# Tuning a minibinder against a Bifidobacterium helix-turn-helix protein

The target is a helix-turn-helix domain-containing protein from Bifidobacterium, or possibly one domain of it: MDTLTYSMTLAQMISRAIEQSGKTKQQVAQASGIPWTTFCRRLDHPEKSFLTIPEVISICDALGLNFIGVLSEVEQSVDGKQFKSEALAEGGE

The starting design is an 88-residue minibinder: NSEDNYRVVFFITEDENGNTFRVDVLVDEDGNILAIDAIKEGKSSFDAIPIYELSEEFRQRIADVLVYEYGVSRYAVEDAYERMAAAA

Predicted starting complex, target first:
Amino acid sequence: MDTLTYSMTLAQMISRAIEQSGKTKQQVAQASGIPWTTFCRRLDHPEKSFLTIPEVISICDALGLNFIGVLSEVEQSVDGKQFKSEALAEGGE
Amino acid sequence: NSEDNYRVVFFITEDENGNTFRVDVLVDEDGNILAIDAIKEGKSSFDAIPIYELSEEFRQRIADVLVYEYGVSRYAVEDAYERMAAAA
Repeated sequence: MDTLTYSMTLAQMISRAIEQSGKTKQQVAQASGIPWTTFCRRLDHPEKSFLTIPEVISICDALGLNFIGVLSEVEQSVDGKQFKSEALAEGGE
Repeated sequence: NSEDNYRVVFFITEDENGNTFRVDVLVDEDGNILAIDAIKEGKSSFDAIPIYELSEEFRQRIADVLVYEYGVSRYAVEDAYERMAAAA
């Protein structure tokens, strides 16, 4: 199981959702209660800095997204990008 | 825009009491510091400490890391500290 691919895919999906919302990373971080600095580290360096479950839930709430739906879409995207699929990993710190 | 173009600088360091922190910094393309936060070891991102709540001694240690290890100008760090203290 490659947790790195899941983390990178999740970060990419969140980044796209932010762009589609018309909000900035700073605005979404503020609404989520995550410091803007850390938020950017999560999204810009997902290979070294993994989003935690509480962080993803807070971000989904800020964006009006369904948490389980986002994780399902990550899994589908990972399967489409890599032929060796990876199960979703729980957030790590 | 330069305001939308930034990079994250992050590192682990210790304060004057031996407490371990992760420090996260946003630096724009002109070398200006947009934000700095510190997360104490064992704490979540929700409990990050803004730079203006840290001791002067620890802020100077963070500045030294940014200047000597990451090539950030000391002027940019001192300017950021002044701006953030004024906003507190």

The site is mostly helical. The binder's strands cover target W36, T37, T38, C40 and R41, along with nearby P35 and H45, while binder F46 reaches from a loop to target G33, I34, P54, E55 and S58.

All structures and binding effects here are computed rather than measured. Each mutant is made from, and compared with, the working design, meaning the best so far.

## D24T

Problem: Is D24T likely to make the binder stickier?

Solution: No, it is predicted to be far less sticky. On strand 2, D24 touches target T37, hydrogen-bonds to T38 and forms a salt bridge with R41. The mutant has no reliable pose, plausibly because neutral threonine leaves that arginine without an acidic partner.

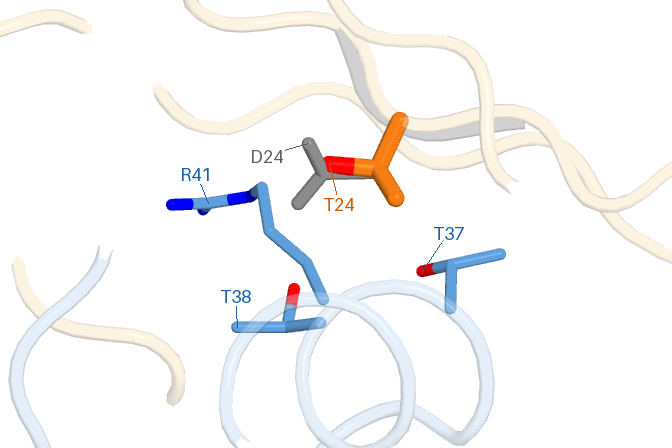
D24T overlaid on the earlier pose, with the old side chain gray, the new one orange and target T37, T38 and R41 blue. Only one of the repeated predictions is pictured each time, with dashes for its possible hydrogen bonds; the text goes by what most predictions agree on, which may be fewer bonds.

## A48L

Problem: Does A48L improve, impair or maintain binding?

Solution: It greatly impairs predicted binding. Loop residue A48 only grazes target P35. Leucine rests against that proline, but binder D37 loses its own contact there, suggesting that the extra bulk displaces a neighbour.

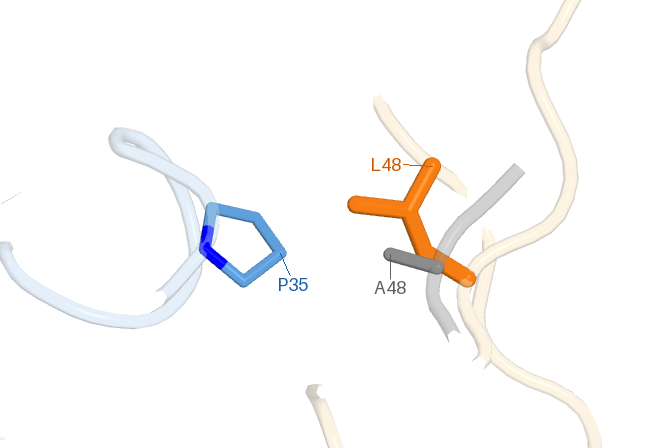
A48L beside target P35.

## Y6I and F46V

Problem: True or false: Y6I with F46V would impair target recognition?

Solution: True, predicted recognition falls sharply, and no dependable pose emerges. On strand 1, Y6 hydrogen-bonds to target K25 and touches C40, while loop residue F46 covers the patch around target I34 and P54. Smaller side chains probably lack the reach, though neither substitution can be blamed individually.

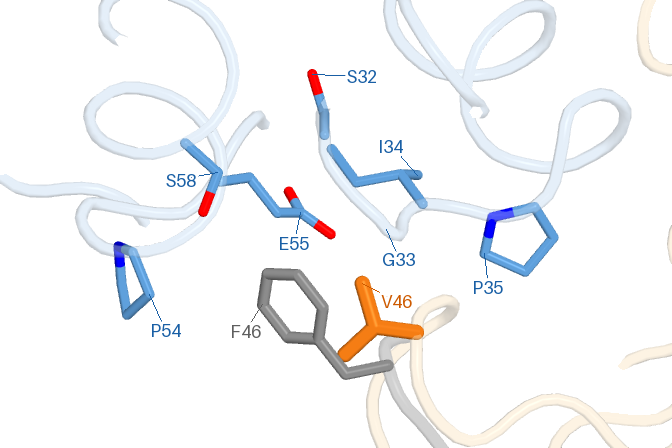
F46V overlaid on the earlier pose, near target I34, P54, E55 and S58.

## Y6F and F10R

Problem: Y6F with F10R: keep or toss?

Solution: Toss; modelled binding is far worse and the pose uncertain. Y6F removes the hydroxyl that bonds to target K25. F10R, also on strand 1, replaces a ring lying against target R41 and H45 with a positive charge that may repel the arginine. Either could be responsible.

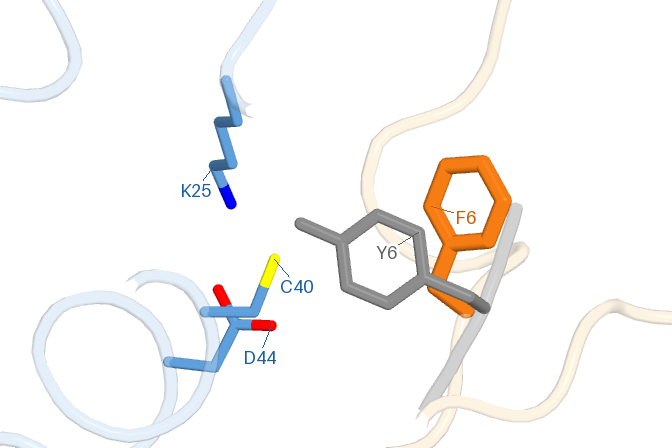
Y6F overlaid on the earlier pose, near target K25, C40 and D44.

## V8L and S45Y

Problem: Would V8L with S45Y make binding worse or better?

Solution: Far worse, by prediction, with no convincing placement. Strand 1 residue V8 sits against target C40 and R41, while loop residue S45 touches target T38 and hydrogen-bonds to E55. Both replacements are larger, so crowding at either position is plausible.

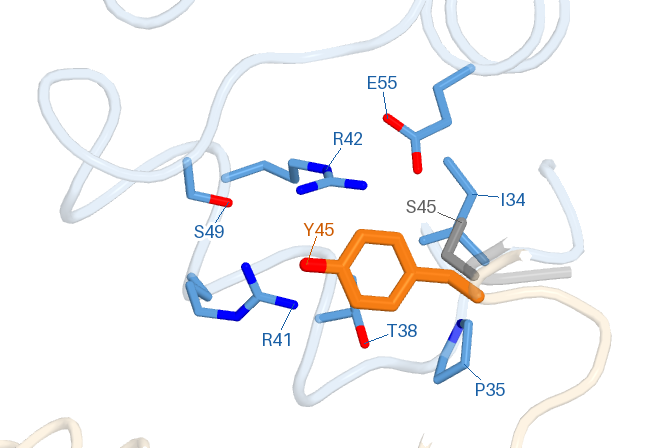
S45Y overlaid on the earlier pose, near target T38, R42 and E55.

## L34F

Problem: Is L34F likely to make the binder stickier?

Solution: No, it is expected to be much less sticky. On strand 3, L34 leans against target W36. Aromatic rings can stack, yet this mutant cannot be placed reliably, which suggests that leucine's shape fits better here.

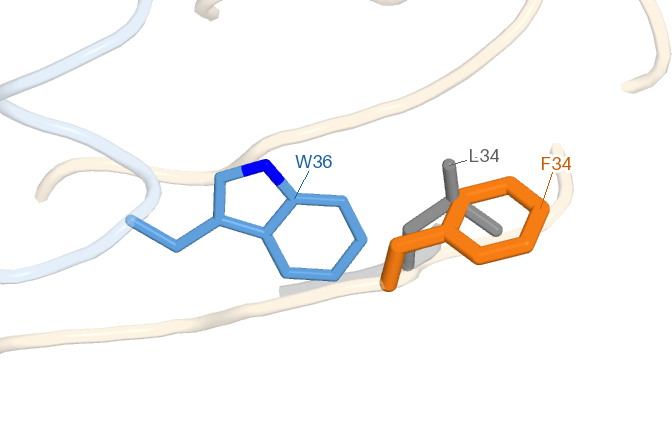
L34F beside target W36.

## A35V

Problem: Does A35V improve, impair or maintain binding?

Solution: It severely impairs computed binding. A35, also on strand 3, touches target W36, and with valine the pose becomes uncertain. There may be room for a methyl group but not for a branched side chain.

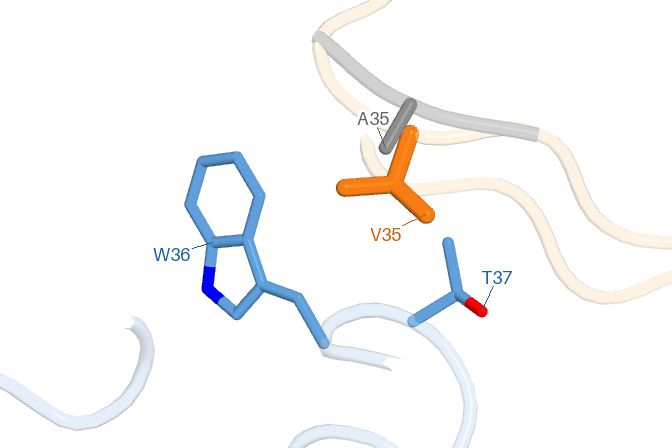
A35V overlaid on the earlier pose, near target W36 and T37.

## F10W

Problem: True or false: F10W would impair target recognition?

Solution: False, predicted recognition improves, and F10W enters the working design. Tryptophan lies against target R41 and H45, just as phenylalanine does. With the partners unchanged, the gain may come from a broader, more electron-rich ring, which suits arginine's flat, positive end.

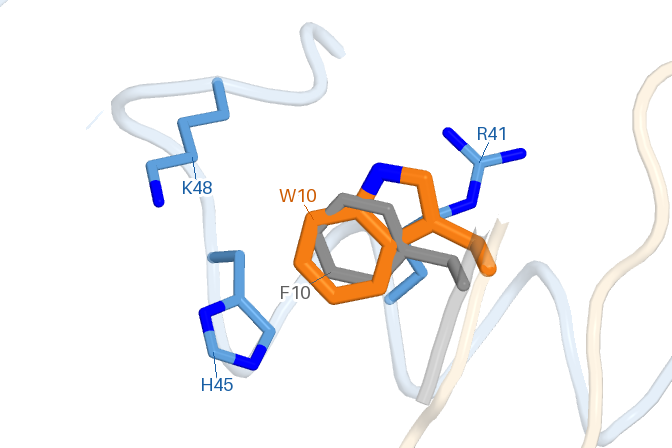
F10W beside target R41, H45 and K48.

## D24V

Problem: D24V: keep or toss?

Solution: Toss; predicted binding drops steeply, leaving no trustworthy pose. Valine can supply neither aspartate's hydrogen bond to target T38 nor its salt bridge to R41. As with threonine, the likely cost is removing that arginine's only acidic partner.

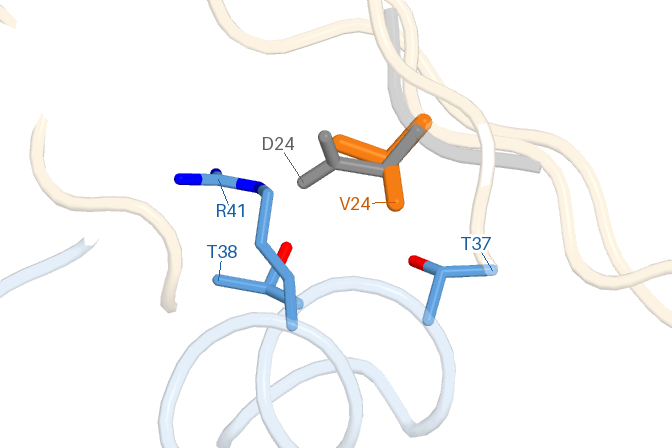
D24V overlaid on the earlier pose, near target T37, T38 and R41.

## L34H

Problem: Would L34H make binding worse or better?

Solution: Modelled binding is much worse, and the placement is doubtful. Histidine is more polar than the leucine touching target W36. Since nonpolar phenylalanine also fares badly, a flat ring's shape may matter more than its polarity.

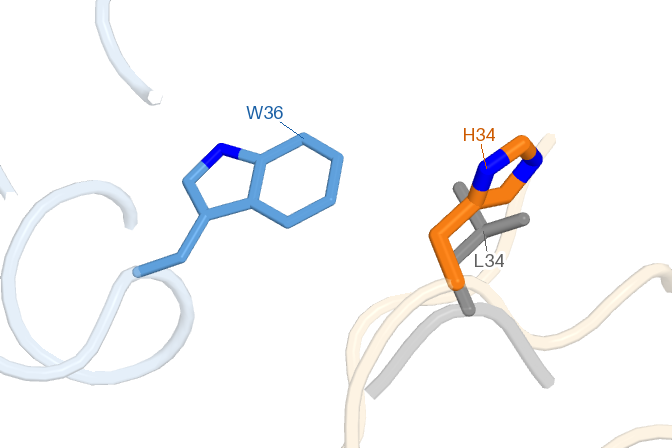
L34H beside target W36.

## R22E

Problem: Is R22E likely to make the binder stickier?

Solution: Yes, it is predicted to be stickier, and R22E joins F10W in the working design. On strand 2, R22 holds a positive charge close to target R41. Glutamate instead rests against that arginine and forms a salt bridge, apparently turning repulsion into attraction.

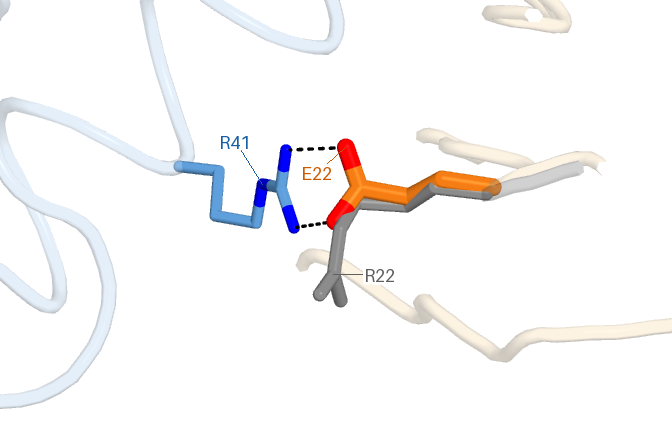
R22E beside target R41.

## E22W and S45F

Problem: Does E22W with S45F improve, impair or maintain binding?

Solution: The pair greatly impairs predicted binding and yields no reliable pose. E22W gives up the new salt bridge to target R41, while S45F puts a bulky ring where serine hydrogen-bonds to target E55. Their effects cannot be separated.

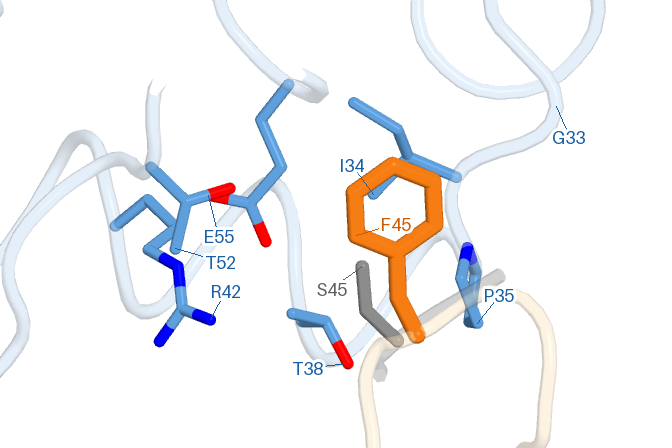
S45F near target P35, T38, R42 and E55.

## D37S

Problem: True or false: D37S would impair target recognition?

Solution: True, predicted recognition weakens. At this strand 3 position, aspartate and serine both touch target P35 and hydrogen-bond to target T37, so the contacts do not explain the loss.

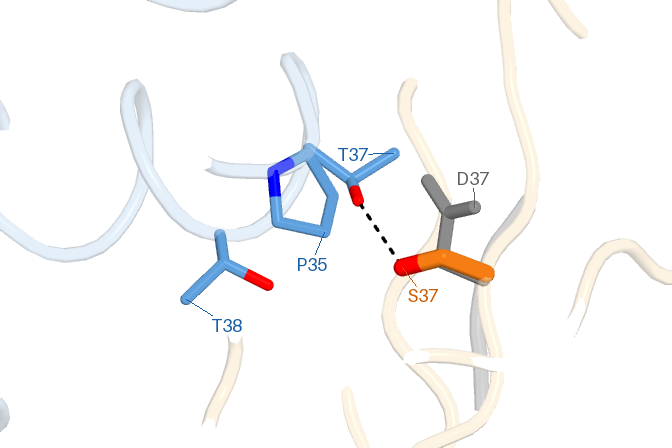
D37S beside target P35, T37 and T38.

## I39V and S45N

Problem: I39V with S45N: keep or toss?

Solution: Toss; computed binding worsens. On strand 3, I39V gives up a faint contact with target T38. N45 still touches target T38 but trades serine's hydrogen bond to E55 for bonds to T38 and R42. Elsewhere, binder E22 stops packing against target R41, and binder D24 loses its bond to target T38. The new bonds seemingly fail to repay these losses.

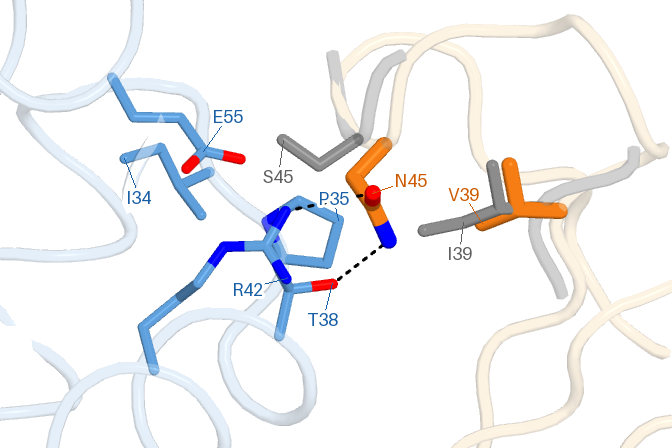
S45N and I39V near target T38, R42 and E55.

## S45E

Problem: Would S45E make binding worse or better?

Solution: Predicted binding is far worse, with no credible pose. Serine hydrogen-bonds to target E55, which glutamate may repel. Every mutant that enlarges position 45 does worse, so size may also count, though only this one changes it alone.

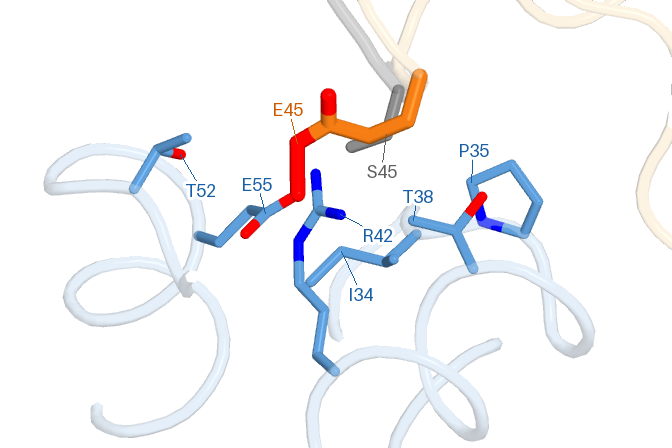
S45E near target T38, R42 and E55.

## K43A

Problem: Is K43A likely to make the binder stickier?

Solution: No, predicted binding is about the same, and the working design keeps K43. Neither side chain at this loop position contacts the target steadily. Binder S45 stops packing against target T38, at no evident cost.

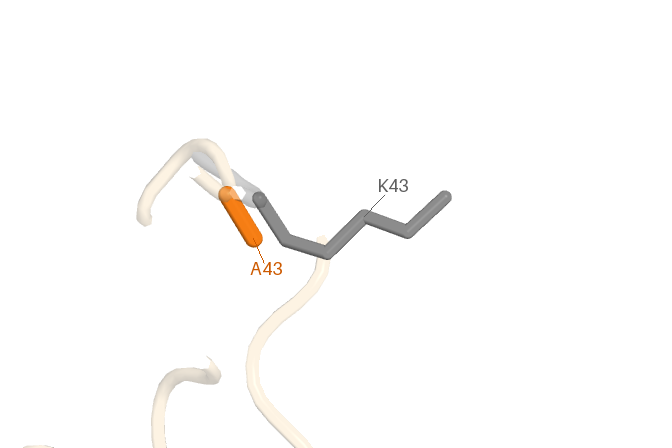
K43A, with no target residue close enough to draw.

## D24V and Y52H

Problem: Does D24V with Y52H improve, impair or maintain binding?

Solution: The pair improves predicted binding, and both substitutions enter the working design. V24 gives up the hydrogen bond to target T38 and the salt bridge to R41, and nestles against target T37 and R41. Binder V8 gains contact with target H45, while binder E22 stops packing against target R41 but keeps its salt bridge. Loop position 52 makes no lasting target contact before or after.

D24V does badly alongside binder R22, so a reasonable inference is that E22 now satisfies the target's arginine, freeing position 24 for nonpolar packing. However, Y52H is never tested alone and may contribute.

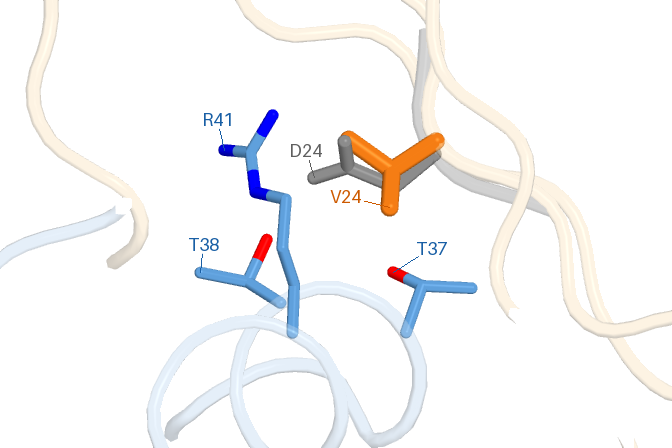
D24V beside target T37, T38 and R41.

## What this target wants

The best design carries F10W, R22E, D24V and Y52H: NSEDNYRVVWFITEDENGNTFEVVVLVDEDGNILAIDAIKEGKSSFDAIPIHELSEEFRQRIADVLVYEYGVSRYAVEDAYERMAAAA

It is predicted to bind far better than the starting design, and its interface is modelled with confidence.

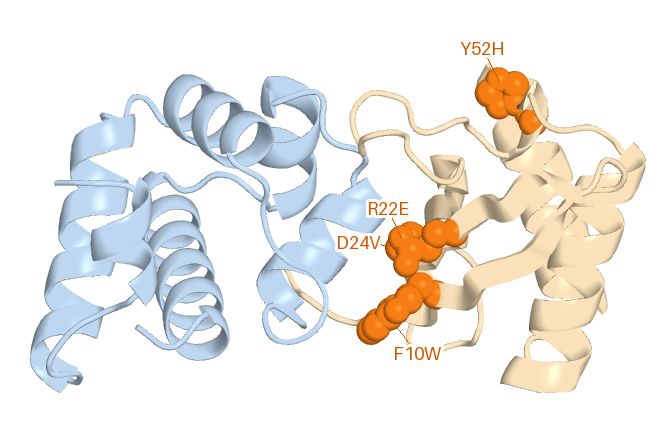
The final complex, with the target pale blue, the binder pale orange and the side chains that differ from the start as orange spheres.

The predictions favor surrounding target R41 with a broad aromatic ring at binder position 10 and an acid at position 22. Valine at binder position 24 is favored only in the company of E22 and H52, so a rejected substitution can deserve another try once its neighbours change.

Elsewhere on the binder, they favor aliphatic L34 and small A35 against target W36, D37 and small A48 beside target P35, and small, polar S45 facing target E55. The binder's aromatic Y6 and F46 and compact V8 appear worth keeping, although they are changed only in paired substitutions. Binder L26 touches target W36, T37 and C40 but is untested.

The predictions argue against extra bulk at binder positions 35, 45 and 48, rings at position 34, like charges beside target R41 or E55, and leaving target R41 without an acidic partner.